The target is cytidine deaminase from Natronorubrum.

Target sequence: MNETELLEAARDVQSDAHVPYSEYRVGAALETADGEVFVGCNLENANYSNSLHAEEVAVAEAVKNGHRDFARLAVSSGRRDGVTPCGMCRQTLAEFCDDDLLVICDEGEDEDPMEYTLGGLLPNTITEEMLE

Starting nanobody, numbered sequentially along the chain: QVQLAESGGGLVQAGGSLRLSCAASGRNYKVRPHGWFRQAPGKERDFVAGISSATGYTYYADSVKGRFTITRDNYKNTLYLQMDSLKPEDTAVYYCKGLARDLERNLVRPVWGQGTLVTVSS

Co-folded model of the target and the binder:
Amino acid sequence: MNETELLEAARDVQSDAHVPYSEYRVGAALETADGEVFVGCNLENANYSNSLHAEEVAVAEAVKNGHRDFARLAVSSGRRDGVTPCGMCRQTLAEFCDDDLLVICDEGEDEDPMEYTLGGLLPNTITEEMLE
Amino acid sequence: QVQLAESGGGLVQAGGSLRLSCAASGRNYKVRPHGWFRQAPGKERDFVAGISSATGYTYYADSVKGRFTITRDNYKNTLYLQMDSLKPEDTAVYYCKGLARDLERNLVRPVWGQGTLVTVSS
Repeated sequence: MNETELLEAARDVQSDAHVPYSEYRVGAALETADGEVFVGCNLENANYSNSLHAEEVAVAEAVKNGHRDFARLAVSSGRRDGVTPCGMCRQTLAEFCDDDLLVICDEGEDEDPMEYTLGGLLPNTITEEMLE
Repeated sequence: QVQLAESGGGLVQAGGSLRLSCAASGRNYKVRPHGWFRQAPGKERDFVAGISSATGYTYYADSVKGRFTITRDNYKNTLYLQMDSLKPEDTAVYYCKGLARDLERNLVRPVWGQGTLVTVSS
């Protein structure tokens, strides 16, 4: 699966999000080391701090299916702002993924995605104005 | 099973037009055709046109921009390629590509059609 297709999988799963409070849909597509792709979307509750993030849902799907090694993560939101994993999502990702996990962040239809490593996002992110 | 079925290929004179269709199906899958590719004899499979199923945004290879138009019918789950101002160098087997999501596992895989031949004579 190429990078464009991985982003499209993340974009597509947003439609399944449960977001009655913010209506801010997020999708994630997680590629395992052997090329399988699992998707997840965010699940809000009335206490936003307890909401489940798309990235964590995708990790849960992959781990539940016996996968522990991951190569790439694509993240997309319904807003045109770029999106990166939040600090809590980065900690969850760090529990299961190596620092060299490629994180591909959707910047919208007419822009190239931003690419990071998970190691580059953990403690180095200074000014990210993105929602999860 | 998951299937992508192309149709609409054939022989056409240079300057002519064709419309390709790709119908997607699959029980227990969400199948989203998203792109057209082509393979000329002895060459690699090349990107032609794509459309985001989520946003409807379209993108094209430089060689076809302004001549080809990709569209999607969400109700029929069918992808189209309108090919105008055809040139002999457009001669190829045209393939539909899509993403199939297993609705039970949320596992996503690429899927290809069998291809439809387009021949443009001068």

All structures and binding effects described here come from computation, and none has been measured in an experiment.

Problem: What happens to binding in the L107I variant?

Solution: It likely stays put. Leu107, in the binder's CDR3, rests against Glu36 and Phe38 on a strand of the target. Isoleucine, equally greasy but branched closer to the backbone, keeps Phe38 and lets go of Glu36, while the binder's Leu99 loses touch with the target's Ala9. These losses appear to cost little, and the starting design remains the running best.

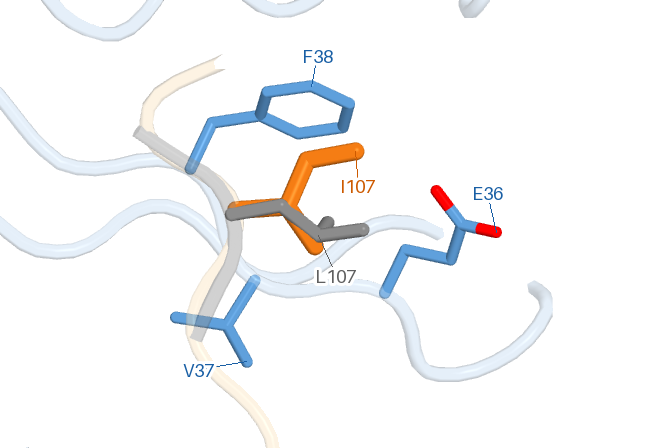
L107I beside the target's Glu36, Val37 and Phe38, with the old side chain in gray, the new one in orange and target residues in blue. Dashes in these pictures mark polar contacts in a single prediction; the description keeps to bonds found in a majority of the models.

Problem: Would dropping T55D from the panel mean missing a better binder?

Solution: No, binding is predicted to decline. Thr55 in CDR2 lies against the target's Glu109. With aspartate there, the complex cannot be placed reliably, so the new contacts are uncertain. A plausible explanation is repulsion, since the change puts a negative charge next to an acidic loop.

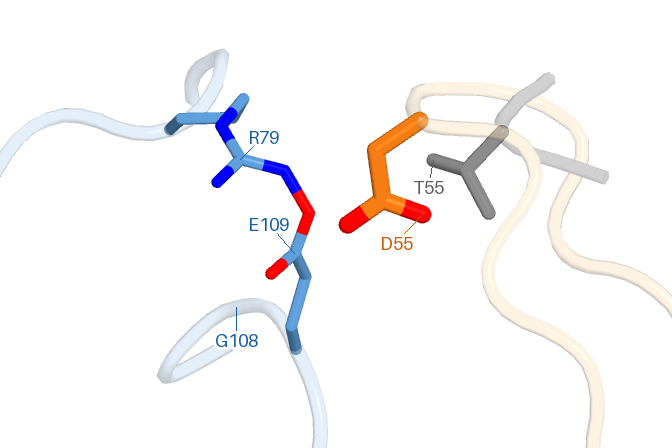
T55D near the target's Arg79, Gly108 and Glu109.

Problem: Is the interaction with the target likely to be reinforced by A54V?

Solution: No, it is likely left as is. Ala54 in CDR2 touches Arg11 on the target's N-terminal helix and hydrogen-bonds to Glu8 through its own backbone. Valine keeps the Arg11 contact but loses that bond, and the binder's Leu99 also slips off Glu8. The extra bulk seems to fit without earning anything.

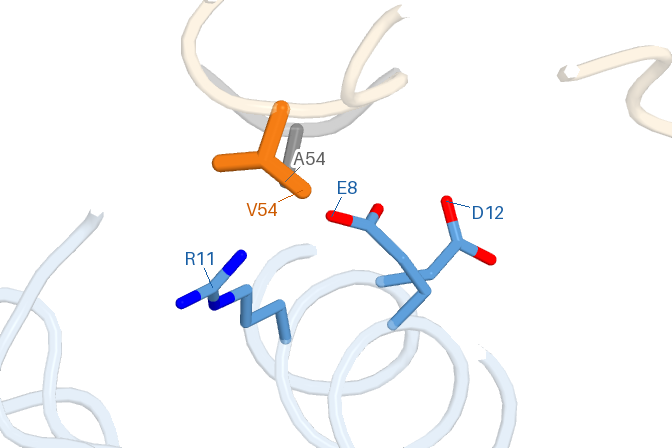
A54V alongside the target's Glu8, Arg11 and Asp12.

Problem: Is Y57I worth making in the binder?

Solution: Not for binding, where no real difference is expected. Tyr57 in CDR2 leans on the target's Glu109, and isoleucine does the same. This contact apparently needs neither the aromatic ring nor its hydroxyl.

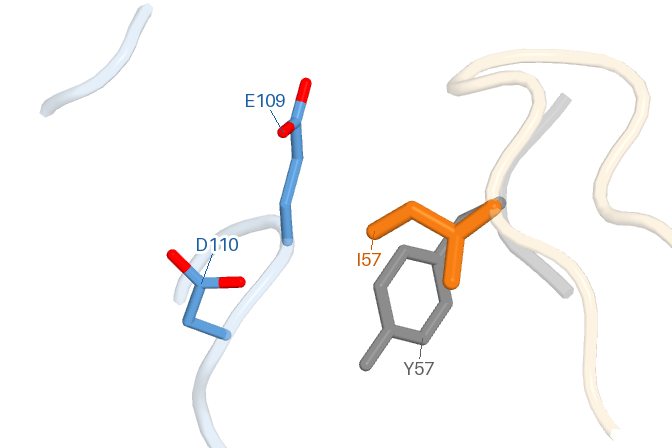
Y57I next to the target's Glu109 and Asp110.

Problem: What is the expected binding outcome of Y59L?

Solution: Binding is probably unchanged. Tyr59 in CDR2 sits against the target's Thr4, whereas the shorter leucine finds no lasting partner. Giving up that contact at so little cost suggests it is peripheral.

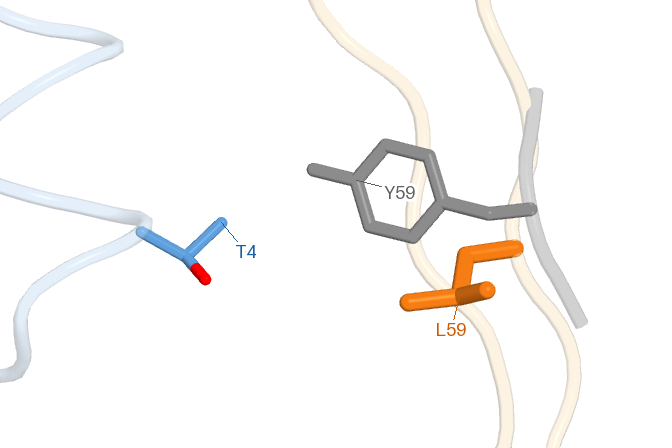
Y59L and the target's Thr4.

Problem: Does binding survive Y57K intact?

Solution: Yes, it is predicted to hold at about the same level. Like the binder's original tyrosine, lysine lies against the target's Glu109. It also adds a hydrogen bond to that residue's backbone and a salt bridge to Asp110. This looks attractive on paper, but such bonds on a loop may barely repay the cost of displacing water and pinning down a flexible side chain.

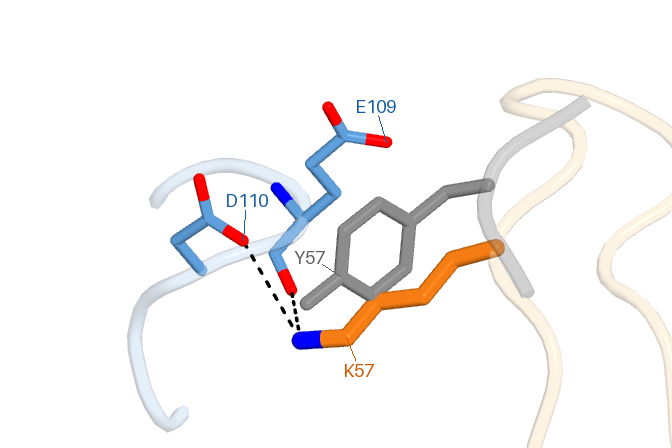
Y57K with the target's Glu109 and Asp110.

Problem: What happens to binding in the Y29F variant?

Solution: It likely stays where it is. Tyr29 in CDR1 has no persistent contact with the target, and neither does phenylalanine, which simply lacks the hydroxyl. The binder's neighboring Lys30 picks up a hydrogen bond to the target's Ser15, but the running best is still the starting design.

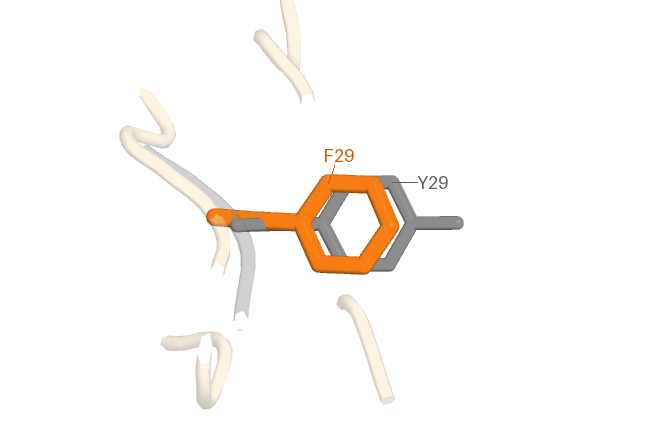
Y29F, with no target residue close enough to be drawn.

Problem: Would leaving Y59H off the panel mean missing a better binder?

Solution: No, it is expected to bind about the same. Histidine gives CDR2 a smaller, more polar ring, and it loses the contact Tyr59 makes with the target's Thr4. Leucine behaves likewise, strengthening the inference that this contact contributes little.

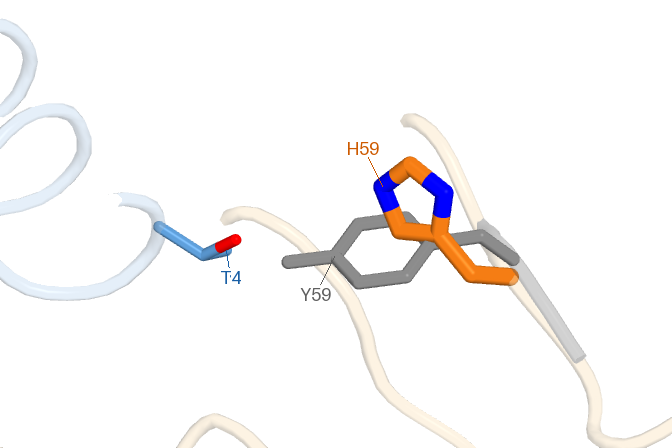
Y59H near the target's Thr4.

Problem: Is R101Y likely to reinforce the interaction with the target?

Solution: Yes, the model has it reinforced. Arg101 in CDR3 forms a salt bridge with the target's Asp16 and touches Val39. Tyrosine keeps Val39 and turns to Asp12, both pressing against it and hydrogen-bonding to it. The binder's Arg32 now pairs with Asp16, and also settles against Asp12 and bonds to its backbone.

There are losses too: the binder's His34 stops packing against the target's Glu5, while Ser52 and the backbone of Ser53 give up hydrogen bonds to the target's Glu8. The predicted gain may therefore come from the wider rearrangement as much as from the ring itself. R101Y is carried forward as the running best.

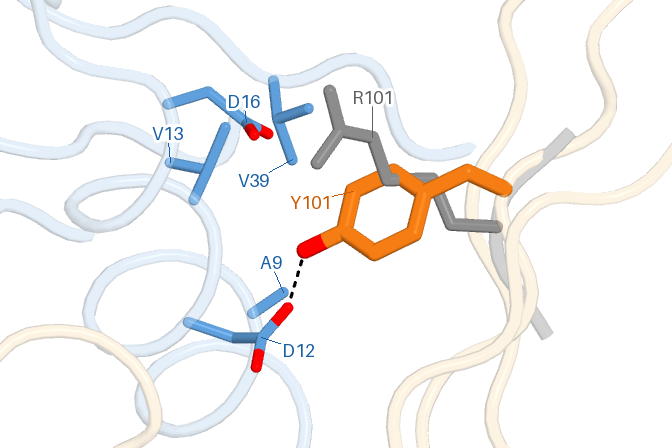
R101Y among the target's Ala9, Asp12, Val13, Asp16 and Val39.

Problem: Is L99I a worthwhile change for the binder?

Solution: Probably, yes. A gain in binding is predicted. In the running best, Leu99 of CDR3 contacts Ala9 and Asp12 on the target's helix, and isoleucine extends that footprint to Glu8. Nearby, the binder's Arg32 comes to rest on Ser15 and its Tyr101 bonds to the backbone of Val13, although its Ser53 loses a bond to the Asp12 backbone. The two side chains are isomers, so a closer fit of shape is the likely reason. The running best is now R101Y/L99I.

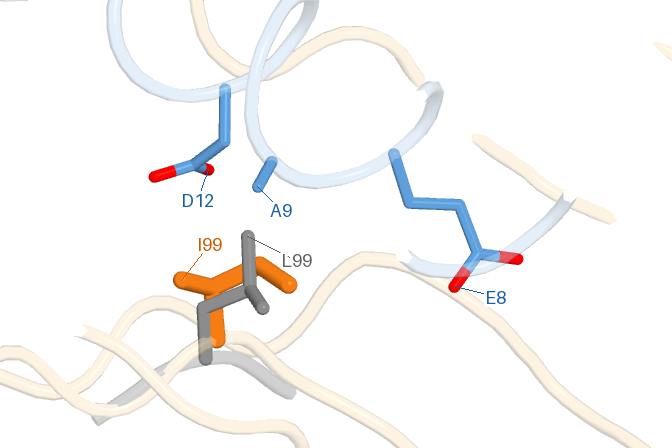
L99I against the target's Glu8, Ala9 and Asp12.

Problem: What binding outcome is expected from V108G?

Solution: Binding is probably much diminished. Val108 in CDR3 nestles against the target's Val37 and Val39 and makes a backbone-to-backbone hydrogen bond with Val37, much as neighboring strands do in a sheet. The glycine variant yields no trustworthy binding pose. Removing the side chain presumably strips away the hydrophobic packing and loosens the backbone that makes the bond.

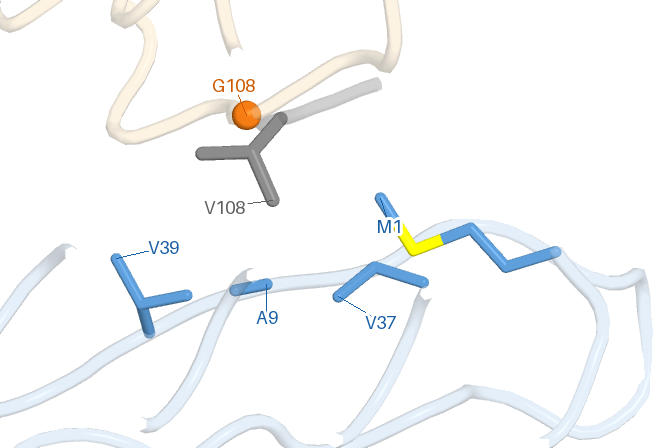
V108G laid onto the earlier design's pose, with the target's Met1, Ala9, Val37 and Val39.

Problem: Does binding come through K97Y intact?

Solution: No, it is predicted to weaken. Lys97, at the base of CDR3, lies along the target's Glu5 and forms salt bridges with Glu5 and Glu8. Tyrosine only rests against Glu8, and the binder's His34 loses its own contact with that residue. An uncharged ring seems a poor substitute for a positive charge between these glutamates.

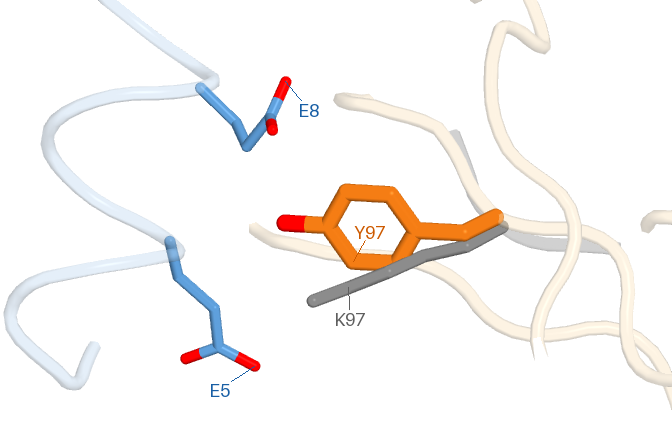
K97Y facing the target's Glu5 and Glu8.

Problem: What happens to binding in the R32G variant?

Solution: It likely drops sharply. Arg32 in CDR1 makes salt bridges to the target's Asp12 and Asp16, bonds to the Asp12 backbone, and lies against Asp12 and Ser15. With glycine, the model finds no dependable arrangement for the complex. Arginine's reach and charge suit aspartates a helical turn apart, and losing both properties probably removes a main anchor.

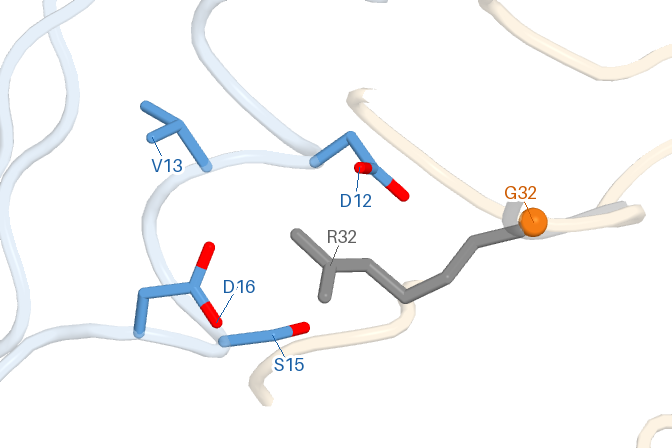
R32G laid onto the earlier design's pose, with the target's Asp12, Val13, Ser15 and Asp16.

Problem: Would dropping P110Y from the panel mean missing a better binder?

Solution: No, a steep decline in binding is predicted. Pro110 in CDR3 touches the target's Met1 and Glu5. Tyrosine keeps these contacts and adds hydrogen bonds to Glu8 and the Glu5 backbone. Elsewhere, though, the binder's Arg32 no longer packs against Asp12 and Ser15, and its His34 comes away from Glu8. The bulky ring may nudge the binder out of position, or the loop may depend on proline's rigidity.

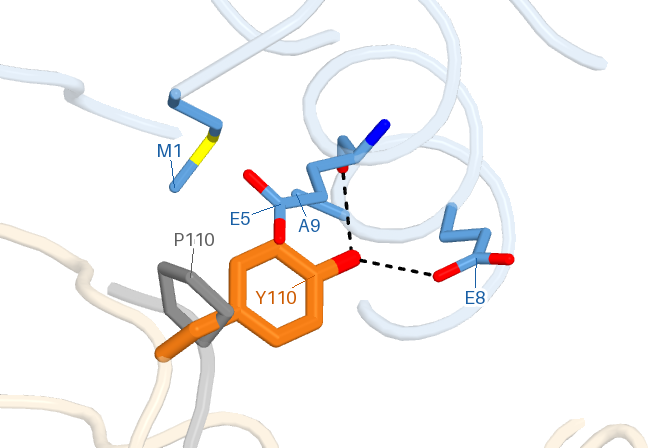
P110Y beside the target's Met1, Glu5, Glu8 and Ala9.

Problem: Is the interaction likely to be reinforced by L107I, this time on top of R101Y/L99I?

Solution: Yes, it is likely reinforced. The binder's Leu107 contacts the target's Glu36 and Phe38, and isoleucine now keeps both, so the contacts alone do not explain the result. Side chains that branch near the backbone favor an extended conformation, which might help beside the target's strand. The same change looks neutral in the starting design, so any such benefit depends on context. The running best becomes R101Y/L99I/L107I.

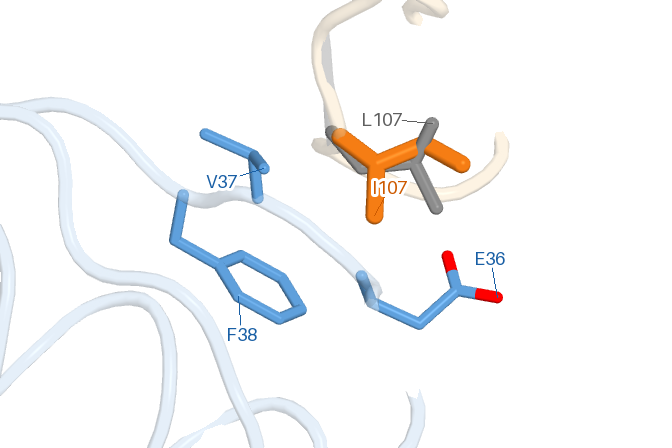
L107I in the R101Y/L99I background, beside the target's Glu36, Val37 and Phe38.

Problem: Is Y101K worth adding to the binder?

Solution: Not for binding, which is expected to stay about level. The binder's Tyr101 hydrogen-bonds to the target's Asp12 and the Val13 backbone, and rests on Asp12 and Val39. Lysine gives all that up and only grazes Glu61. The binder's Ser53 and Asn106 also lose hydrogen bonds to Asp12 and Asn65, respectively. The contacts do not explain why this costs so little, but the ring is evidently dispensable at this stage. The running best keeps its tyrosine.

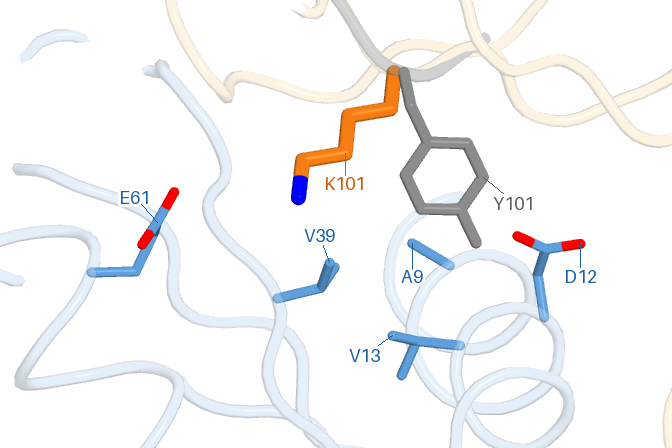
Y101K among the target's Ala9, Asp12, Val13, Val39 and Glu61.

Problem: What is the expected effect of I107V on binding?

Solution: Binding is probably unchanged. Valine is a carbon shorter than the binder's Ile107, yet still reaches the target's Glu36 and Phe38. It shares isoleucine's branching, consistent with shape mattering more than length here. Isoleucine stays in the running best.

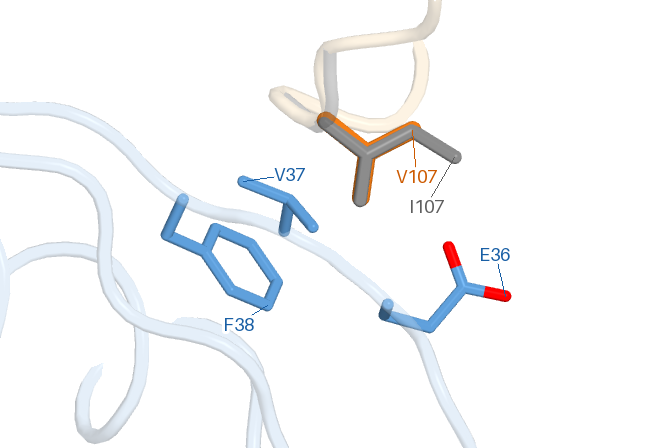
I107V against the target's Glu36, Val37 and Phe38.

Problem: Does binding survive V108F intact?

Solution: No, it is predicted to weaken greatly. The binder's Val108 fits against the target's Val37 and Val39 while bonding to the Val37 backbone, and with phenylalanine no convincing pose emerges. The ring is probably too large to let the backbones meet. Together with the glycine result, this suggests a site with narrow limits on size.

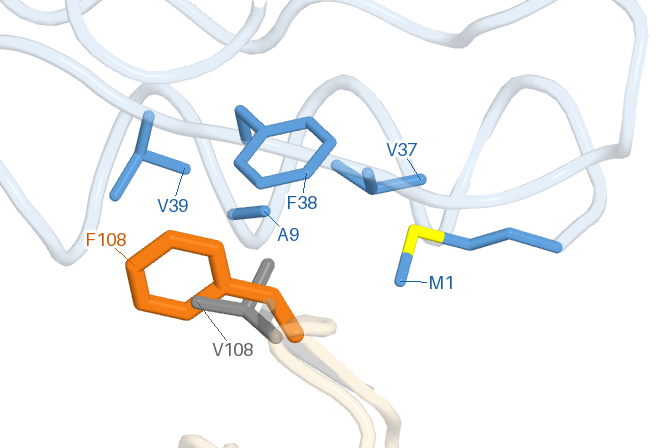
V108F laid onto the earlier design's pose, with the target's Met1, Ala9, Val37, Phe38 and Val39.

The best design overall is R101Y/L99I/L107I. It has a confidently modelled interface and is predicted to bind far better than the starting nanobody.

Final sequence: QVQLAESGGGLVQAGGSLRLSCAASGRNYKVRPHGWFRQAPGKERDFVAGISSATGYTYYADSVKGRFTITRDNYKNTLYLQMDSLKPEDTAVYYCKGIAYDLERNIVRPVWGQGTLVTVSS

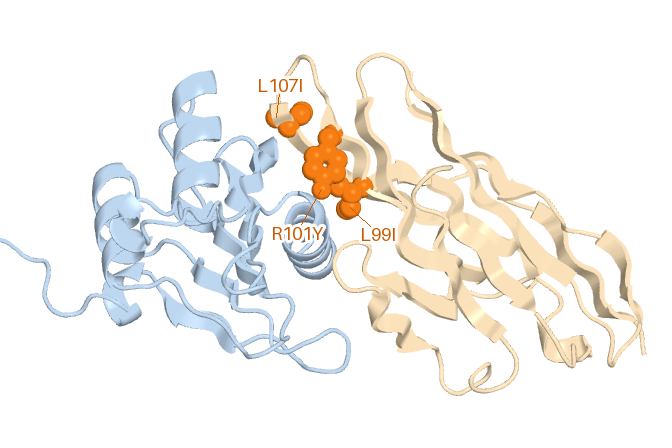
The whole final complex, with the target in pale blue, the binder in pale orange and the side chains that differ from the start as orange spheres.

The predictions favor a binder that grips the target's acidic N-terminal helix and the nearby strand together. On the helix, they favor positive side chains in specific places: Arg32 spanning the target's Asp12 and Asp16, and Lys97 meeting Glu5 and Glu8. Between those anchors, the binder's Ile99 offers a compact hydrophobic fit over Ala9. At binder position 101, tyrosine does better than the original arginine, although lysine later does about as well.

Along the strand, the predictions favor the binder's Val108 for its backbone pairing with Val37, and isoleucine or valine at position 107 against the target's Phe38. Proline is preferred over tyrosine at binder position 110. Binder positions 29, 54, 57 and 59 tolerate the changes tried in the starting design, with no predicted gain.

The things to avoid are removing the positive charges at binder positions 32 and 97, making position 108 much smaller or larger, and probably placing an acid at position 55 beside the target's Glu109. A new hydrogen bond or salt bridge is not enough by itself to improve predicted binding, especially if the existing anchors are disturbed to make it.